The target is a bacterial TfoX/Sxy family protein.

Target sequence: MNDLLAGLPALTHRRMFGAYGLYSAGRFFAIIDDGTLYLKADEALKEEFKEAGSIVFSYPMKDGEVATLNYWSLPEEALEDHELAKVWALKSIAIANPPKKR

Starting nanobody, numbered sequentially along the chain: QVQLQESGGGLVQAGGSLRLSCAASGTSYEILKMGWYRQAPGKERELVASISSGGKATYADSVKGRFTISRDNAKNTVYLQMNSLKPEDTAVYYCAVLVITRTPGRDFYEYWGQGTQVTVSS

Folding the sequences together gives this model.
């Protein structure tokens, strides 16, 4: 997964309980959970992910309902295409929140 | 701001047991995962065990079959039962939680406890 995104500006990651959060220049733009890369979206970008066949990140809540977070799986066409994967990642980086002090 | 209250560490002989507890307070946020990392002197911090809001547990290979993680969602508290302890388990154990906000402009935050010393003598 990290080799697929090599060449992004200042790419770093942090462990997050068996998952990884990905940062580019301090912007948190993606998670890797259970081997799947999910990229941050806003309302416009999620429509592009939907059109490309991506799935949204979801998790169960305490009340038994399933919640989602606006992070979308990397489209399958990009899994073996480093240039296309970088295009998607740069879109997510562009809409990501500025860095926060830890 | 999430506060983590850890307890349960100490000194124990090899073959013994300890039970760590970590209670999270000060948040209405959803806690996606809770668990422990540990750090022995001169080594990097490593995942020991985690448990998701749905109850899925994950363990480091070195502790499988000996440690059991469980979670009381009503109390926002996670427990680590550590059995058959070995000197190699000696480390500072850090409780950590991963929270999700659904507030616009905020996503994931991780919070760490102060750490609890576990010492296993031979």
């Amino acid at each position: 997964m990290n080799d697929l995104l090599a060449g992004l500006p200042a790419l770093t990651h942090r462990r997050m309980f068996g998952a990884y959060g990905l940062y580019s220049a301090g912007r948190f733009f993606a998670i890797i959970d259970d081997g799947t890369l999910y990229l941050k979206a806003d309302e416009a970008l999620k429509e592009e992910f939907k059109e490309a066949g991506s799935i949204v990140f979801s998790y169960p809540m305490k009340d038994g309902e399933v919640a989602t977070l606006n992070y979308w799986s990397l489209p399958e066409e990009a899994l073996e295409d480093h240039e296309l994967a970088k295009v998607w990642a740069l879109k997510s980086i562009a809409i990501a929140n500025p860095p926060k002090k830890r | 701001q999430v506060q983590l209250q850890e307890s349960g560490g100490g000194l124990v002989q090899a073959g013994g047991s300890l039970r760590l507890s970590c209670a999270a307070s000060g948040t209405s946020y959803e806690i996606l995962k809770m668990g422990w990392y540990r750090q022995a002197p001169g080594k990097e911090r490593e995942l020991v065990a985690s448990i998701s809001s749905g109850g899925k547990a994950t363990y480091a290979d070195s502790v499988k079959g000996r440690f059991t993680i469980s979670r009381d969602n009503a109390k926002n508290t996670v427990y680590l039962q550590m059995n058959s302890l070995k000197p190699e388990d000696t480390a500072v154990y850090y409780c950590a939680v991963l929270v999700i906000t659904r507030t616009p402009g905020r996503d994931f935050y991780e919070y760490w406890g102060q750490g609890t010393q576990v010492t296993v003598s031979s």

Every structure and outcome here is a model's prediction, and none rests on a binding measurement.

## Variant 1

Q: Gly105 in the binder's CDR3 grazes target Asn97 and Lys100. What does Gly105 to Asp do?

A: Predicted binding is improved, and this variant becomes the baseline. Asp105 still only grazes those residues, while binder Lys56 gains a salt bridge to target Asp34. The acid may suit the nearby lysine's positive charge.

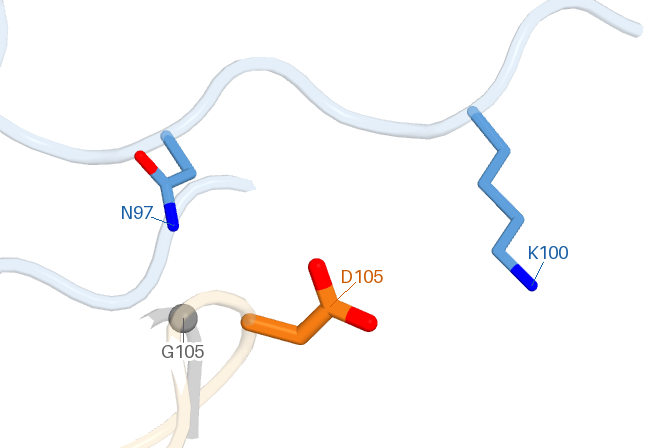
Gly105 to Asp near target Asn97 and Lys100, overlaid on the new pose, with the old residue gray, the new orange and the target blue. Here and below, any dashes link polar atoms that lie close in one sampled model; the text counts only contacts that most of the models share.

## Variant 2

Q: CDR2's Gly54 lightly brushes target Pro60. How does Gly54 to Asp fare?

A: It is predicted to be deleterious. Asp54 adds no real contact, and binder Glu30 loses its packing against target Met61, which may explain the drop.

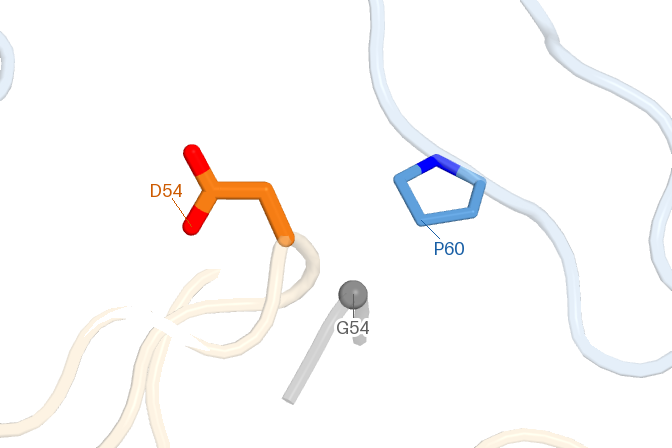
Gly54 to Asp beside target Pro60.

## Variant 3

Q: CDR1's Lys33 lies against target Phe17, hydrogen-bonds to its backbone and pairs with target Asp33. In CDR3, Phe108 meets target Phe28, while Glu110 touches target Met16 and forms a salt bridge with Arg14. What follows from Lys33 to Pro, Phe108 to Leu and Glu110 to Met?

A: Predicted binding is reduced. The pose shifts, with Leu108 reaching target Ile31 and Leu69 and Met110 covering Met16 and Phe17. Pro33 keeps only the packing. The new nonpolar contacts may not repay the lost salt bridges and hydrogen bond.

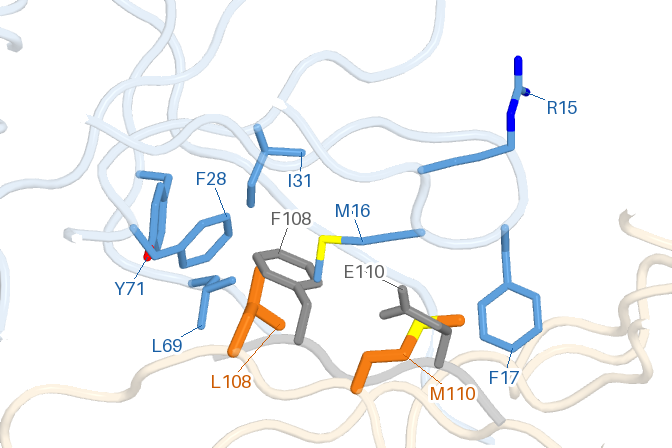
Phe108 to Leu and Glu110 to Met among target Met16, Phe17, Phe28 and Ile31.

## Variant 4

Q: CDR3's Arg102 hydrogen-bonds to target Tyr59 and rests on Leu69. What about Arg102 to Leu, with Gly54 to Val near target Pro60 and Glu110 to Val at target Arg14?

A: This variant is inferior by the score, and its pose is uncertain. Neither leucine nor valine can reproduce the old polar links, but no single substitution can be blamed.

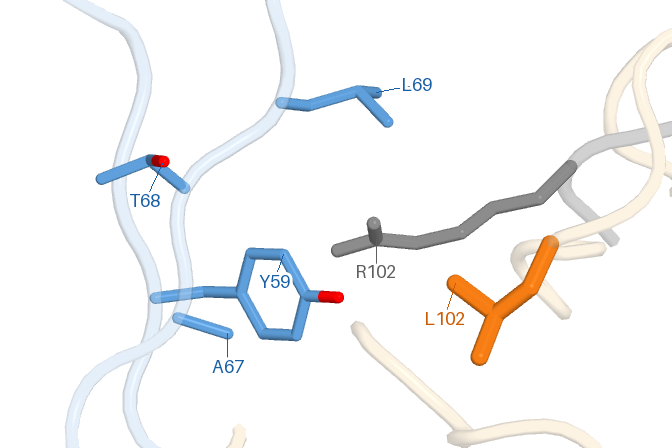
Arg102 to Leu, overlaid on the earlier pose near target Tyr59 and Leu69.

## Variant 5

Q: What does Phe108 to Leu do alone, where the binder's ring meets target Phe28?

A: The variant is predicted to bind more weakly. Leu108 still meets Phe28, but binder Glu30 loses target Met61. These contacts offer no clear explanation.

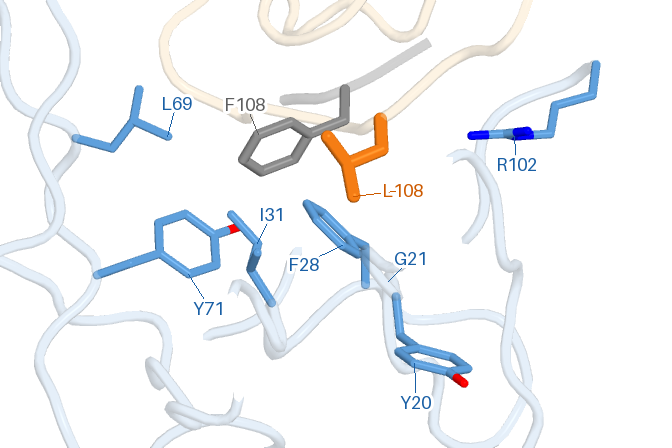
Phe108 to Leu near target Phe28, Ile31 and Leu69.

## Variant 6

Q: Binder Lys33 engages target Phe17 and Asp33. What is the effect of Lys33 to Ile?

A: Predicted binding is sharply reduced, with no reliable pose. Isoleucine can make neither the side-chain hydrogen bond nor the salt bridge, on which this baseline seems to depend.

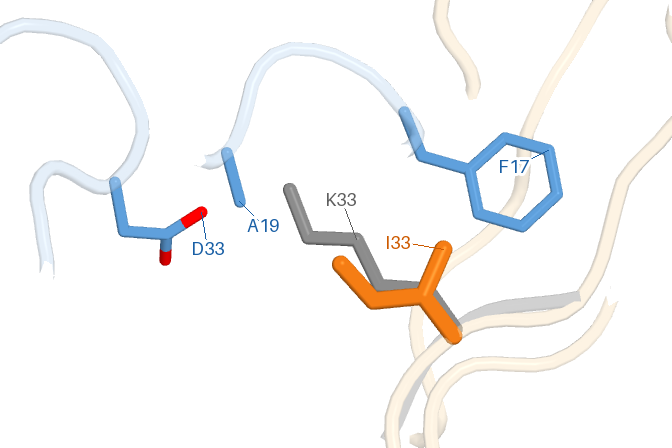
Lys33 to Ile, overlaid on the earlier pose by target Phe17 and Asp33.

## Variant 7

Q: CDR1's Gly35 skims target Phe17, Gly54 skims target Pro60, and Glu110 pairs with target Arg14. How do Gly35 to Thr, Gly54 to Gln and Glu110 to Asp combine?

A: The set is predicted to be strongly deleterious, and the model cannot place the binder confidently. Crowding at the former glycines or the acid's shorter reach could be responsible.

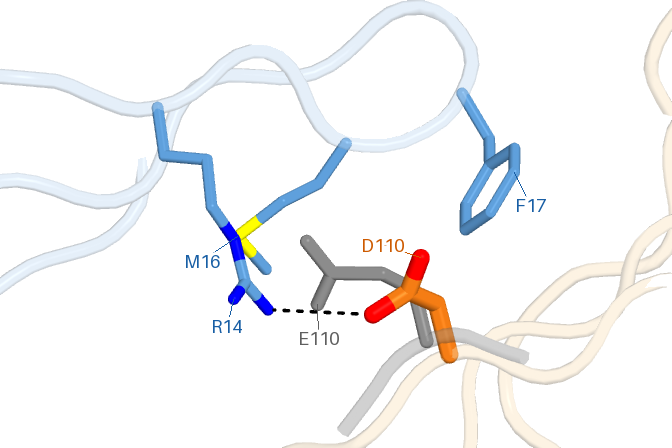
Glu110 to Asp near target Arg14, Met16 and Phe17.

## Variant 8

Q: CDR1's Glu30 rests on target Tyr59 and Met61. What if Glu30 to Arg joins Phe108 to Leu and Glu110 to Met, by target Phe28 and Arg14 respectively?

A: Predicted binding is reduced. In a shifted pose, Arg30 hydrogen-bonds to Tyr59, and Leu108 and Met110 both touch target Met16. Losing the Arg14 salt bridge and binder Lys33's hydrogen bond may outweigh these gains.

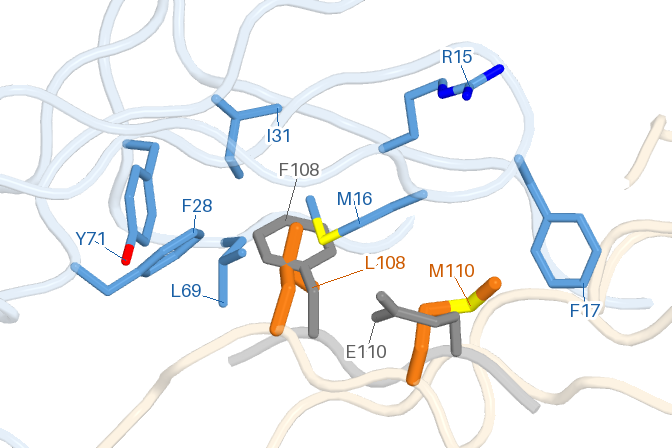
Phe108 to Leu and Glu110 to Met around target Met16, Phe17 and Phe28.

## Variant 9

Q: CDR3's Leu98 sits against target Met16. What does Leu98 to Lys bring?

A: The variant is predicted to bind far more weakly and has no dependable pose. Burying a charge against this nonpolar patch is probably costly.

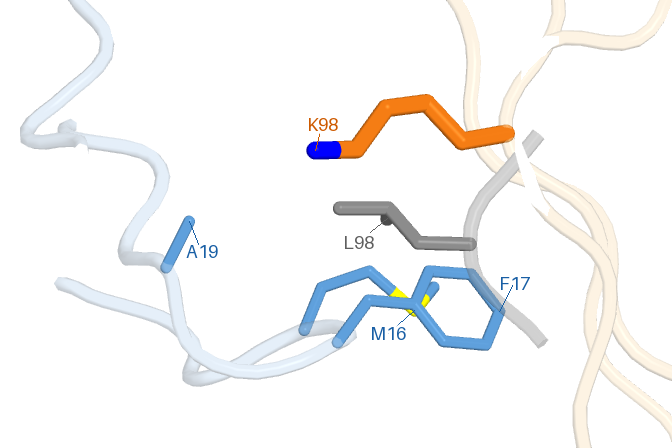
Leu98 to Lys beside target Met16 and Phe17.

## Variant 10

Q: CDR1's Leu32 contacts target Phe57 and Tyr59, while Gly35 and Gly54 graze target Phe17 and Pro60. What comes of Leu32 to Asp, Gly35 to Arg and Gly54 to Val?

A: The result is far inferior by the score, with no trustworthy pose. Placing charges against aromatic surfaces is a plausible cause, though none of the substitutions is isolated.

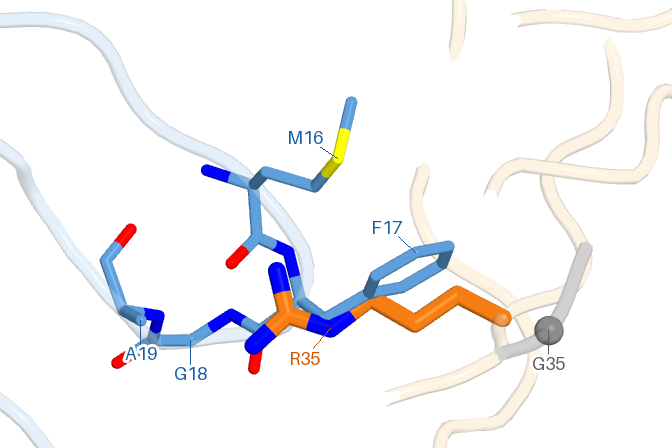
Gly35 to Arg, overlaid on the earlier pose near target Met16 and Phe17.

## Variant 11

Q: In CDR3, Asp107 now just brushes target Phe28, Tyr109 has no stable partner, and Glu110 contacts target Arg14 and Met16. What about Asp107 to Ile, Tyr109 to Asp and Glu110 to Met?

A: Predicted binding is improved, and all three enter the baseline. Ile107 nestles against target Phe28, Ile31, Leu69 and Tyr71. Met110 lies along target Arg14, Arg15 and Met16, while Asp109 remains unpartnered. Filling the hydrophobic patch likely helps, but the credit belongs to the set.

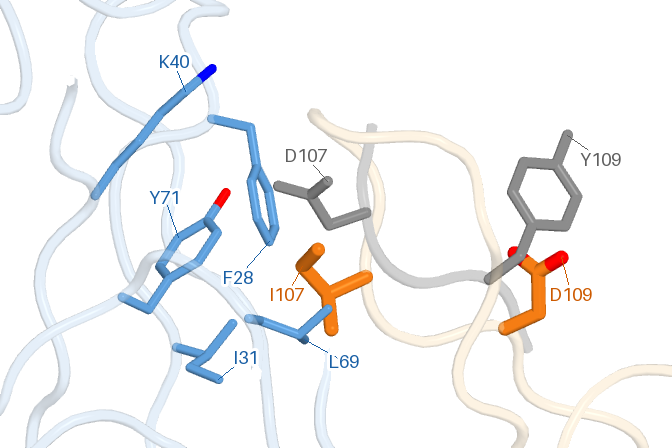
Asp107 to Ile and Tyr109 to Asp near target Phe28, Ile31, Leu69 and Tyr71.

## Variant 12

Q: Binder Glu30 touches target Tyr59 and Met61 and hydrogen-bonds to the Lys62 backbone. Phe108 now meets target Ala19, Tyr20 and Ile31, and Met110 spans target Arg14 to Met16. How do Glu30 to Leu, Phe108 to Leu and Met110 to Glu fare?

A: They are predicted to be deleterious together. Leu30 keeps only Tyr59, Leu108 meets only target Phe28, and Glu110 touches Met16 without regaining its salt bridge. Thinner packing is the likely cost.

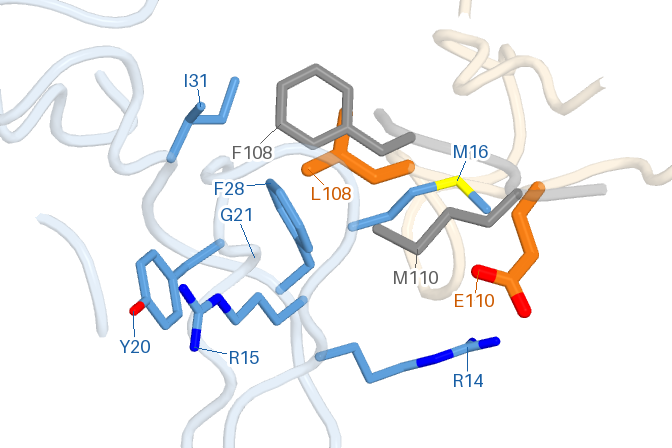
Phe108 to Leu and Met110 to Glu near target Arg14, Met16, Phe28 and Ile31.

## Variant 13

Q: CDR2's Ser53 hydrogen-bonds to the backbone of target Pro60, which Gly54 grazes. What do Ser53 to Asn and Gly54 to Asp do?

A: This variant is predicted to bind more tightly and becomes the baseline. The pose shifts: Asn53 keeps the bond and adds target Met61 and Lys62, while Asp54 settles on Pro60. Binder Lys33 loses its hydrogen bond to target Phe17. Asp54 alone was unfavorable earlier, so its value probably depends on Asn53 or the changed baseline.

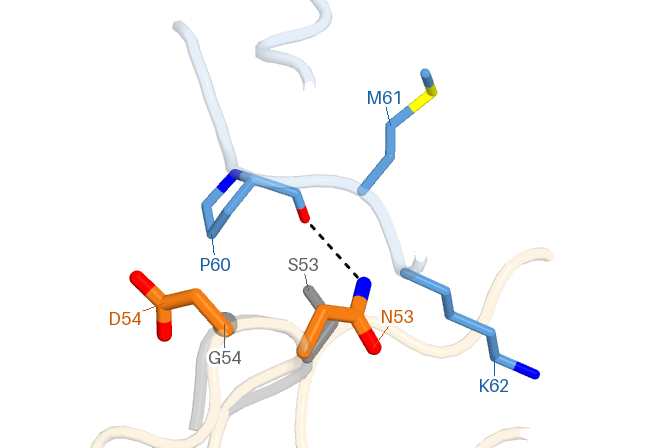
Ser53 to Asn and Gly54 to Asp, overlaid on the new pose by target Pro60, Met61 and Lys62.

## Variant 14

Q: Binder Leu32 contacts target Tyr59, Leu98 covers target Met16 and Phe17, and CDR3's Ile100 meets target Tyr59 and Leu69. What follows from Leu32 to Phe, Leu98 to Tyr and Ile100 to Val?

A: Predicted binding is greatly reduced, and no convincing pose emerges. The rings may be too bulky, or valine too short, for these spaces.

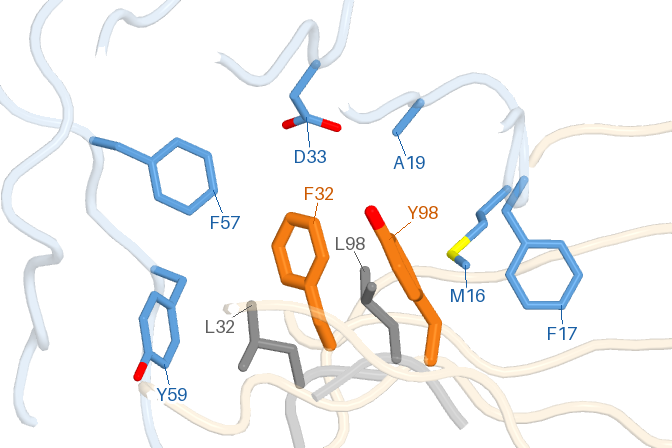
Leu98 to Tyr and Leu32 to Phe near target Met16, Phe17 and Tyr59.

## Variant 15

Q: CDR1's Met34 hardly contacts target Phe17. What does Met34 to Phe change?

A: Predicted binding is essentially unchanged, so the baseline stays. Phe34 is just as marginal, probably because this position faces the nanobody's core.

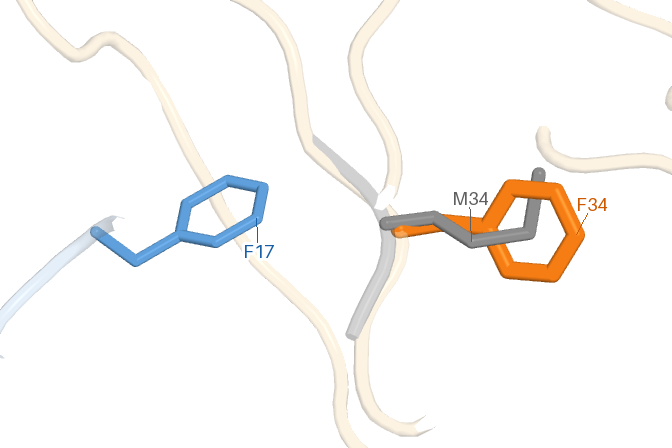
Met34 to Phe near target Phe17.

## Variant 16

Q: Binder Lys33 now merely rests on target Phe17, Ile107 touches target Phe28, and Phe108 contacts target Met16, Phe28, Ile31, Phe57, Leu69 and Tyr71. What about Lys33 to Ile, Ile107 to Met and Phe108 to Leu?

A: The combination is superior by the score and is kept. Ile33 retains Phe17, Met107 retains Phe28, and Leu108 keeps Met16, Phe28 and Ile31. Ile33 and Leu108 each fared poorly alone on an earlier baseline, but Lys33 here has no polar links left to lose. That may explain why isoleucine is tolerated, though the contacts do not account for the gain.

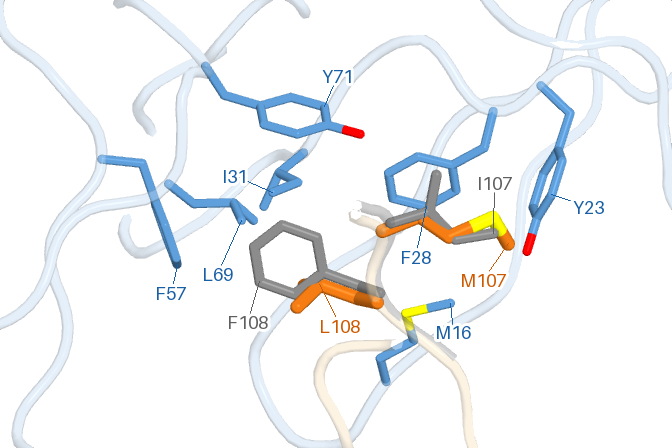
Phe108 to Leu and Ile107 to Met among target Met16, Phe28, Ile31 and Tyr71.

## What the target wants

Variant 16 is the best design overall, with a confidently modelled interface and predicted binding far better than the start.

Final sequence: QVQLQESGGGLVQAGGSLRLSCAASGTSYEILIMGWYRQAPGKERELVASISNDGKATYADSVKGRFTISRDNAKNTVYLQMNSLKPEDTAVYYCAVLVITRTPDRMLDMYWGQGTQVTVSS

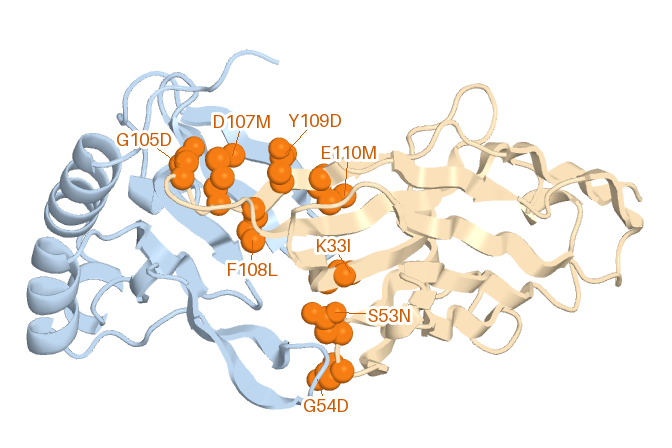
The final complex, with the target pale blue, the binder pale orange and side chains that differ from the start as orange spheres.

The predictions favor a nonpolar center. Binder Ile33, Tyr37, Leu47, Ser50, Leu98 and Met110 surround target Phe17, with Tyr37 also hydrogen-bonding to its backbone. Aliphatic side chains at binder 107 and 108 cover the patch around target Phe28, and Leu32 and Ile100 lie against target Tyr59.

At the edges, the predictions favor polar partners: binder Asn53 on the target Pro60 backbone, Glu30 on target Tyr59, Asp105 paired with target Lys40, and Asp109 with target Arg14 and Arg102.

They disfavor lysine at binder 98 and, less certainly because these came in combinations, charges or large rings at 32, a ring at 98 and any enlargement of Gly35. Positions 33, 54 and 108 depend on context, and Lys33 appears worth keeping as long as it makes its polar links.